Designing a minibinder against FlhA

The surface this binder covers spans helices, strands and loops of FlhA, a flagellar biosynthesis protein from Roseburia intestinalis. The effects described here come from computed structures and predictions, and none has been checked by experiment.

Target sequence: MTEYVRQSLKKAISSKYFPANETTSVITLDPKVEQEIMASVKQTEQGAYLTLDPETTKAIMNSVQNEVTKLENMGKTPIVITSPIVRMYFKKLTEDYFKDLIVVSYNEIESNVELQSVGIISRDGDK

Starting binder: MSLLEEVERILAKYGIYDDPEKRRAIAEKIIEFYEKYPPEFFILYLPHELGDVIKFNKEFRRMARELEEAIRRFSQ

Structure prediction before any mutation:
Amino acid sequence: MTEYVRQSLKKAISSKYFPANETTSVITLDPKVEQEIMASVKQTEQGAYLTLDPETTKAIMNSVQNEVTKLENMGKTPIVITSPIVRMYFKKLTEDYFKDLIVVSYNEIESNVELQSVGIISRDGDK
Amino acid sequence: MSLLEEVERILAKYGIYDDPEKRRAIAEKIIEFYEKYPPEFFILYLPHELGDVIKFNKEFRRMARELEEAIRRFSQ
């Protein structure tokens, strides 16, 4: 596959969620949540898994539900932006409960895209 | 020049807020952030704290690098 085709597919995928000429509302992760997710990663020969305690997991999942509901009530698609290193683990954490939640890392976003953070995922409920 | 003044200067260079009081408040939060968290999470912090429209582009990445470098210099 040529570099041109690879870049075209990436651009098409990015433009689906972040239309040019629009400001896209997104949800971000509290840095503490990103840090806790990364600290919980355990590497094995069969892959990586998360060792978050149940109380932290419940708090994060409740926060995700609240932010998703808020965006859906505004008629907007729920999109979470994470760091590149966290994206796959956050998706793993949430995919069984939030199958349609879009999780994108900030390095997958084209340089001309405008974003506005309208919510944050935190472990301690309200921010 | 203090670390706070240097962070304020970098923010002003990249056009972050015209209001000096708001700029200083953000600069204080940036310095506090680098005391608590890995610097690679910084790019997510600004959109949350600013609440403003932010483009994830080369200018934003350059500003984040300049901020990290300034903080590292004053920590030595």

Each mutant is compared with the template, the best design so far. Mutations are always in the binder, and the residues they contact belong to the target.

1. Q: What happens with phenylalanine in place of Tyr37, glutamine in place of Glu40 and leucine in place of Val53? A: This mutant is expected to be a weaker binder. In the template, Tyr37 lies against the target's Pro31, Lys32 and Gln35, Glu40 grazes Tyr106, and Val53 meets Thr23 and Glu114. The mutant has no reliable pose, and no single mutation can be blamed.

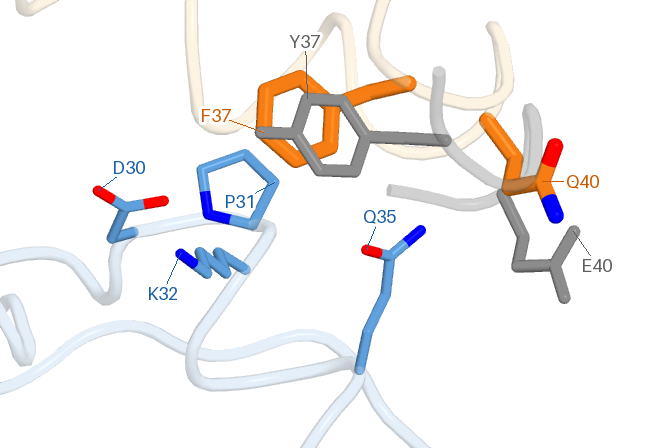
Phenylalanine for Tyr37 and glutamine for Glu40 near the target's Pro31, Lys32 and Gln35, with old side chains gray, new ones orange and target residues blue. Here and below, any dashes link polar atoms that lie close in one sampled model; the discussion ignores those that don't recur across predictions.

2. Q: What about glutamate in place of Phe41, in the third helix? A: We expect a weaker binder. The ring rests on the target's Glu34, Gln35 and Ser83, whereas the mutant cannot be placed with confidence. Losing that packing and putting a negative charge near Glu34 may both hurt.

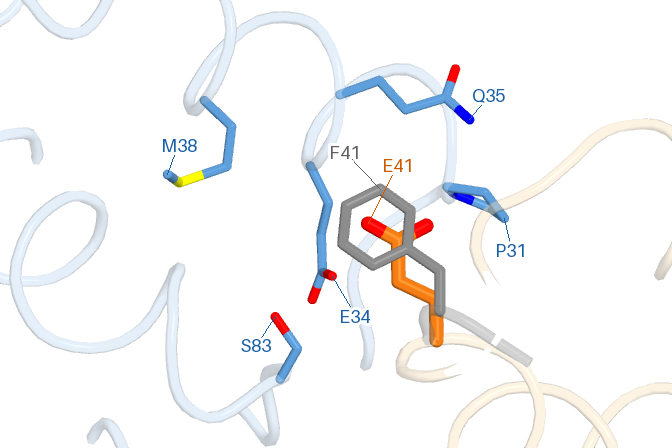
Glutamate for Phe41, with the target's Glu34, Gln35 and Ser83.

3. Q: And phenylalanine in place of Ile54, in the loop after that helix? A: Predicted binding is about the same. Ile54 makes a backbone hydrogen bond with the target's Leu115, while phenylalanine only brushes Leu115 and Gln116. A new contact from the binder's Arg61 to Ser111 may compensate.

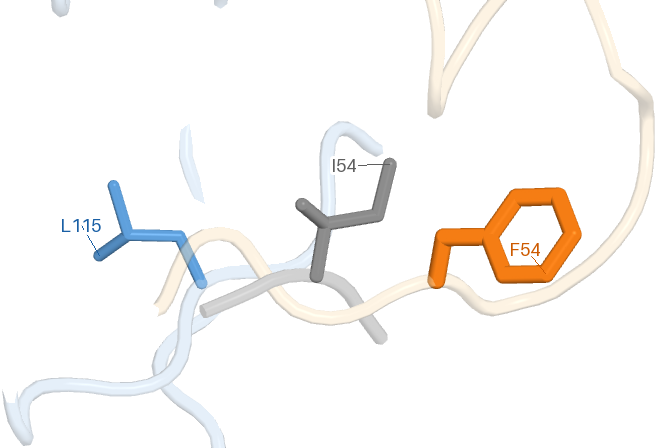
Phenylalanine for Ile54, with the target's Leu115.

4. Q: Suppose we put tyrosine in place of each of Phe41, Phe56 and Asn57? A: A weaker binder is expected. Phe41 normally covers the target's Glu34, Gln35 and Ser83, Phe56 sits against Tyr106 and Leu115, and Asn57 just reaches Ser111. No dependable pose remains. Burying hydroxyl groups can be costly, but the three effects cannot be separated.

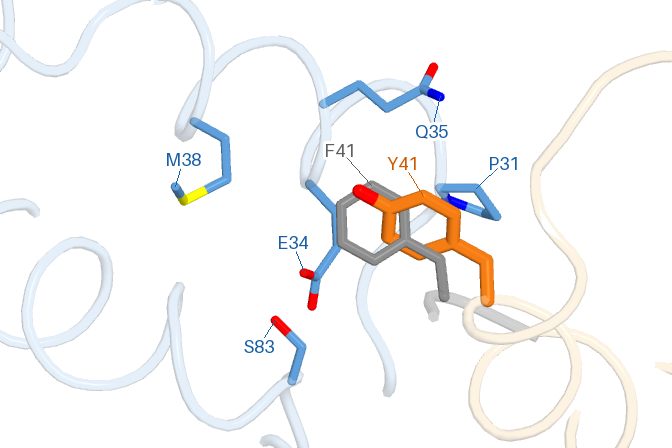
Tyrosine for Phe41, with the target's Glu34, Gln35 and Ser83.

5. Q: What does valine in place of Phe56 do? A: Expected binding hardly changes. The pose shifts, and valine gives up the target's Tyr106 but keeps Leu115, adding a backbone hydrogen bond to it. The binder's Phe41 picks up Tyr106, while its Lys55 loses a salt bridge to Glu114. Gains and losses seem to cancel, and the template stays.

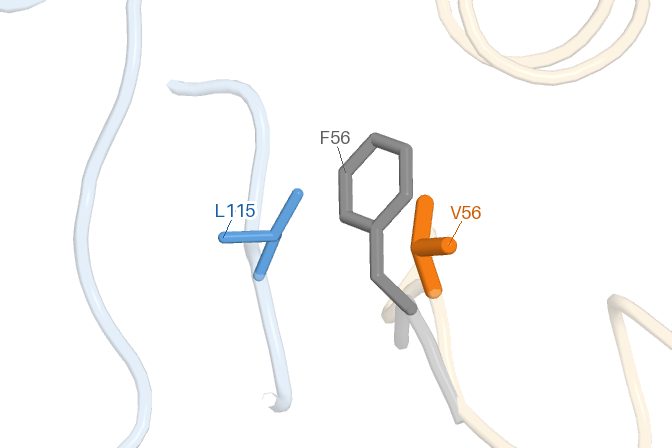
Valine for Phe56 by the target's Leu115, with the old binder laid onto the new pose.

6. Q: How about leucine in place of Phe33, tyrosine in place of Glu40 and proline in place of Phe56? A: The expectation is a weaker binder. The mutations affect contacts with the target's Pro31, Tyr106 and Leu115, and the resulting pose is uncertain. Proline restricts the backbone and cannot donate a hydrogen bond, though it is only one of three suspects.

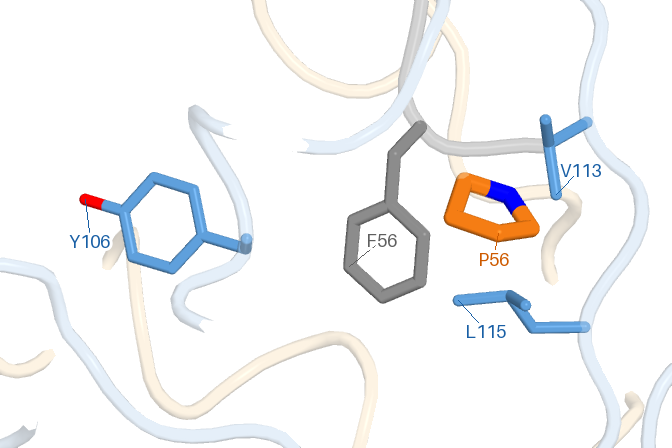
Proline for Phe56, laid onto the earlier pose, with the target's Tyr106, Val113 and Leu115.

7. Q: What follows from histidine in place of Tyr37, glycine in place of Val53 and leucine in place of Phe56? A: This one is expected to bind more weakly. All three side chains shrink where they met the target, at Pro31, Glu114 and Tyr106 among others. Lost packing is a plausible cause, but there is no trustworthy pose to inspect.

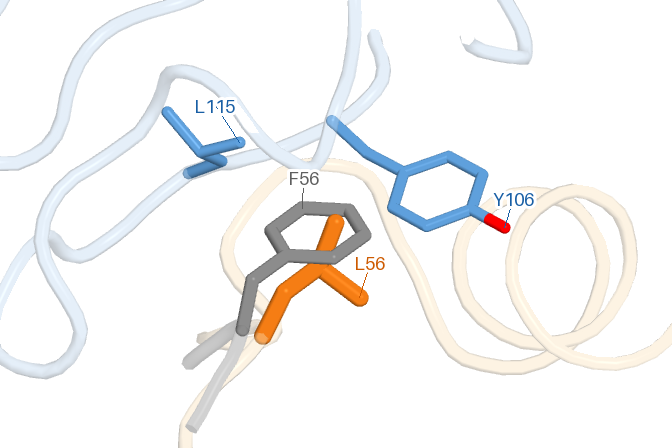
Leucine for Phe56, laid onto the earlier pose, with the target's Tyr106 and Leu115.

8. Q: And threonine in place of Gly51, with histidine in place of Phe56? A: We expect a weaker binder, with no settled pose. Gly51 makes a backbone hydrogen bond to the target's Gln116, which a branched residue might disturb. Histidine also brings polarity to the spot beside Tyr106 and Leu115. Either could matter.

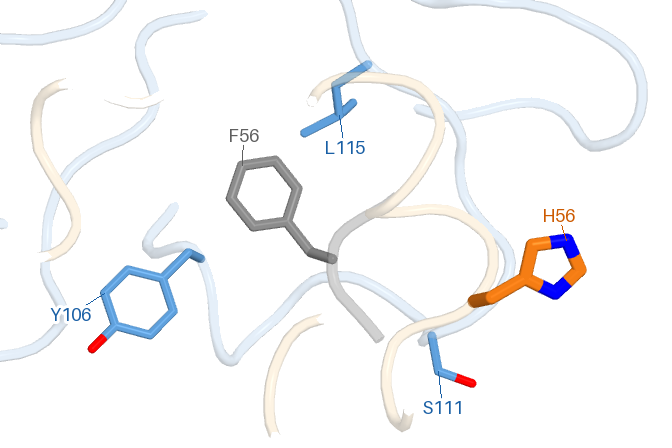
Histidine for Phe56, laid onto the earlier pose, with the target's Tyr106, Ser111 and Leu115.

9. Q: What happens with phenylalanine in place of Pro47, in the third helix? A: This mutant is expected to be a much stronger binder, and it becomes the template. Proline scarcely reaches the target's Ser117, whereas the ring lies across Thr28, Leu115, Gln116 and Ser117. Filling this space apparently outweighs losing the binder's Lys55 salt bridge and some of its Tyr37 packing.

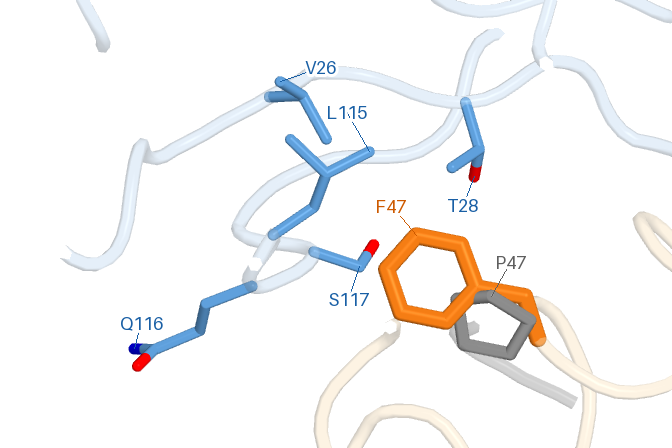
Phenylalanine for Pro47, with the target's Val26, Thr28, Leu115, Gln116 and Ser117.

10. Q: What about tyrosine in place of Lys55, in the loop? A: Predicted binding stays about level. Both residues touch the target's Thr23 and Glu114, and tyrosine adds Gln116. The extra contact brings no evident benefit, so lysine remains.

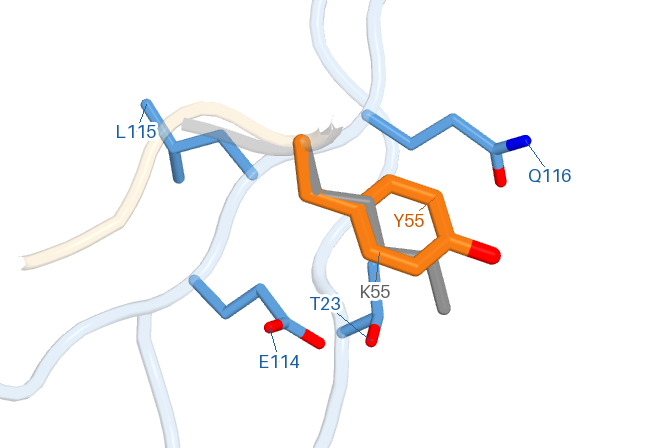
Tyrosine for Lys55, with the target's Thr23, Glu114 and Gln116.

11. Q: Suppose we put tryptophan in place of Phe56 and threonine in place of Asn57? A: A stronger binder is expected, and both mutations enter the template. In the preceding template, Phe56 has packing and a backbone hydrogen bond with the target's Leu115. Tryptophan keeps both and also reaches Tyr106. Threonine still touches Glu114 but loses asparagine's hydrogen bond to it. The larger ring may explain the gain, though neither mutation is tried alone.

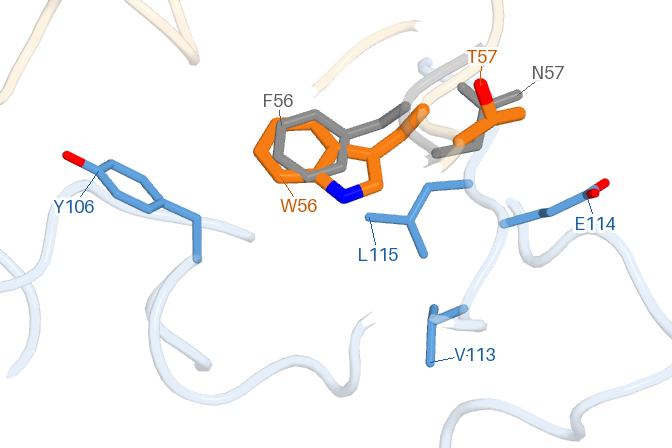
Tryptophan for Phe56 and threonine for Asn57, with the target's Tyr106, Glu114 and Leu115.

12. Q: What does threonine in place of Ile43 do in the third helix? A: It is expected to give a weaker binder. Both residues touch the target's Tyr106, but the smaller, more polar threonine probably covers that ring less well. The binder's Glu40 and Arg61 also lose hydrogen bonds to Tyr106 and Ile109, respectively.

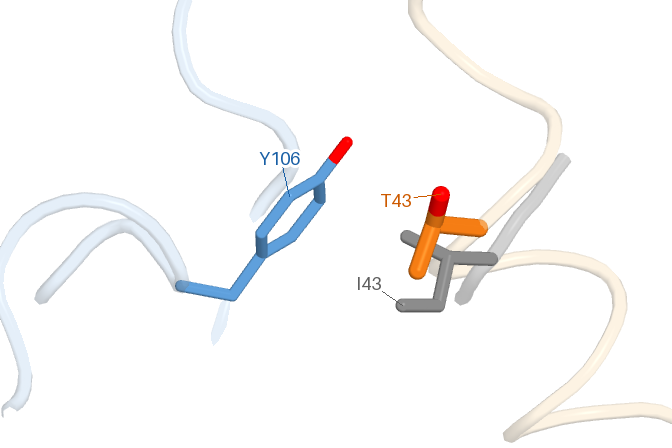
Threonine for Ile43, with the target's Tyr106.

13. Q: And serine in place of neighboring Leu44? A: We expect a far weaker binder. Leucine spans the target's Ile81, Thr82 and Tyr106, while serine retains only Tyr106. This probably leaves a gap in a largely hydrophobic patch.

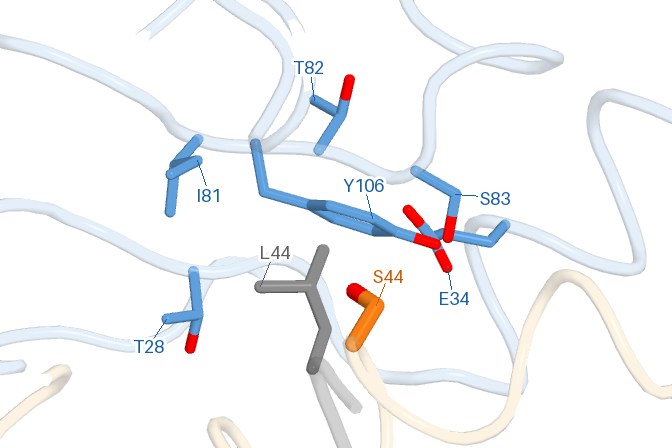
Serine for Leu44, with the target's Ile81, Thr82 and Tyr106.

14. Q: What follows from leucine in place of Trp56? A: A much weaker binder is expected. Tryptophan engages the target's Tyr106 and Leu115, and with leucine no credible pose emerges. This template seems to depend on the ring. Size alone is not the explanation, since valine is tolerated in the starting design, with a shifted pose.

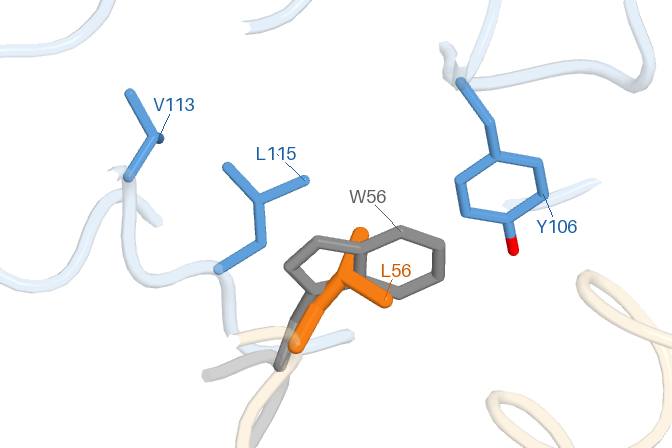
Leucine for Trp56, with the target's Tyr106, Val113 and Leu115.

15. Q: How about leucine in place of Phe42, tyrosine in place of His48 and arginine in place of Gly51? A: This mutant is expected to be a stronger binder, and all three mutations join the template. Position 42 has no lasting target contact before or after. Tyrosine keeps histidine's contact with the target's Ile120 and trades Pro31 for Gly119. Arginine makes a backbone hydrogen bond to Gln116, which glycine only skims in the preceding template. The binder's Tyr37 also regains Pro31 and Lys32. We cannot credit any one mutation from this comparison.

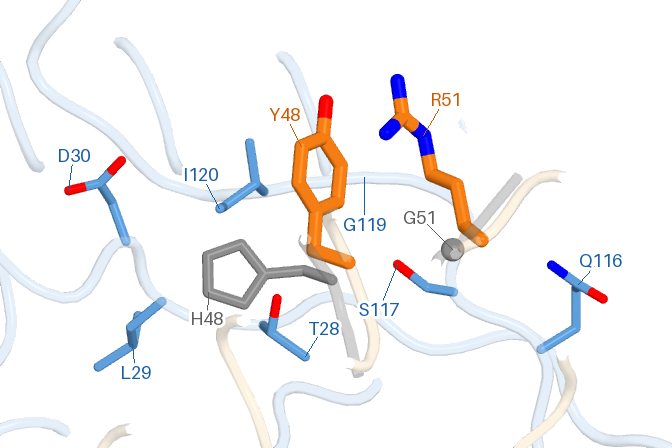
Tyrosine for His48 and arginine for Gly51, with the target's Gln116, Gly119 and Ile120.

16. Q: What happens with histidine in place of Tyr48? A: Expected binding is essentially unchanged, and tyrosine stays. Histidine keeps the target's Gly119 and Ile120 and adds a hydrogen bond to Ser117. The previous gain therefore probably owes more to the binder's Leu42, Arg51 or both.

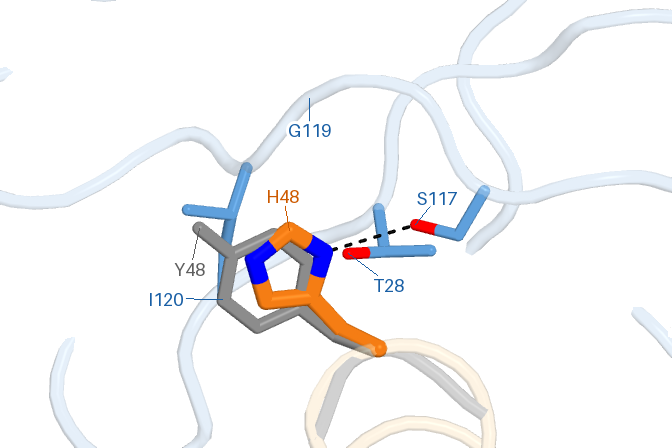
Histidine for Tyr48, with the target's Ser117, Gly119 and Ile120.

The best design is mutant 15, which carries Leu42, Phe47, Tyr48, Arg51, Trp56 and Thr57. Its modelled interface is confident, and it is expected to be a far stronger binder than the starting design.

Final binder: MSLLEEVERILAKYGIYDDPEKRRAIAEKIIEFYEKYPPEFLILYLFYELRDVIKWTKEFRRMARELEEAIRRFSQ

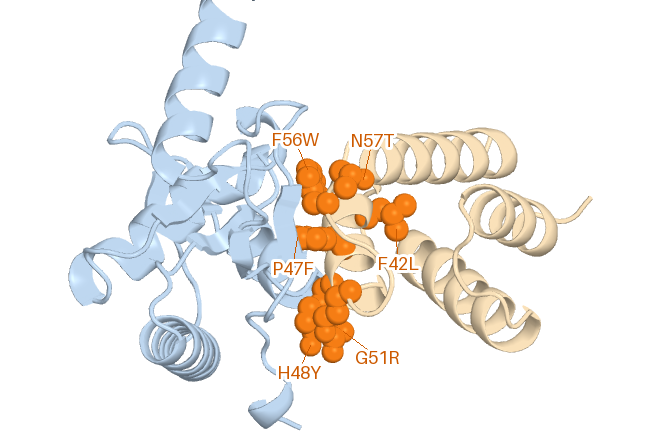
The final complex, with the target pale blue, the binder pale orange and side chains that differ from the start as orange spheres.

What does this target want from a binder? The predictions favor hydrophobic side chains along the third helix: Phe47 across the target's Thr28 and Leu115 to Ser117, Leu44 against Ile81, Thr82 and Tyr106, Ile43 on Tyr106, and Phe41 over Glu34, Gln35 and Ser83. In the binder's loop they favor Trp56, against the target's Tyr106 and Leu115, with backbone hydrogen bonds from binder positions 56 and 51 to Leu115 and Gln116. Binder position 48 accepts histidine or tyrosine, and position 55 lysine or tyrosine. The predictions argue against glutamate at 41, small polar residues at 43 and 44, and leucine at 56.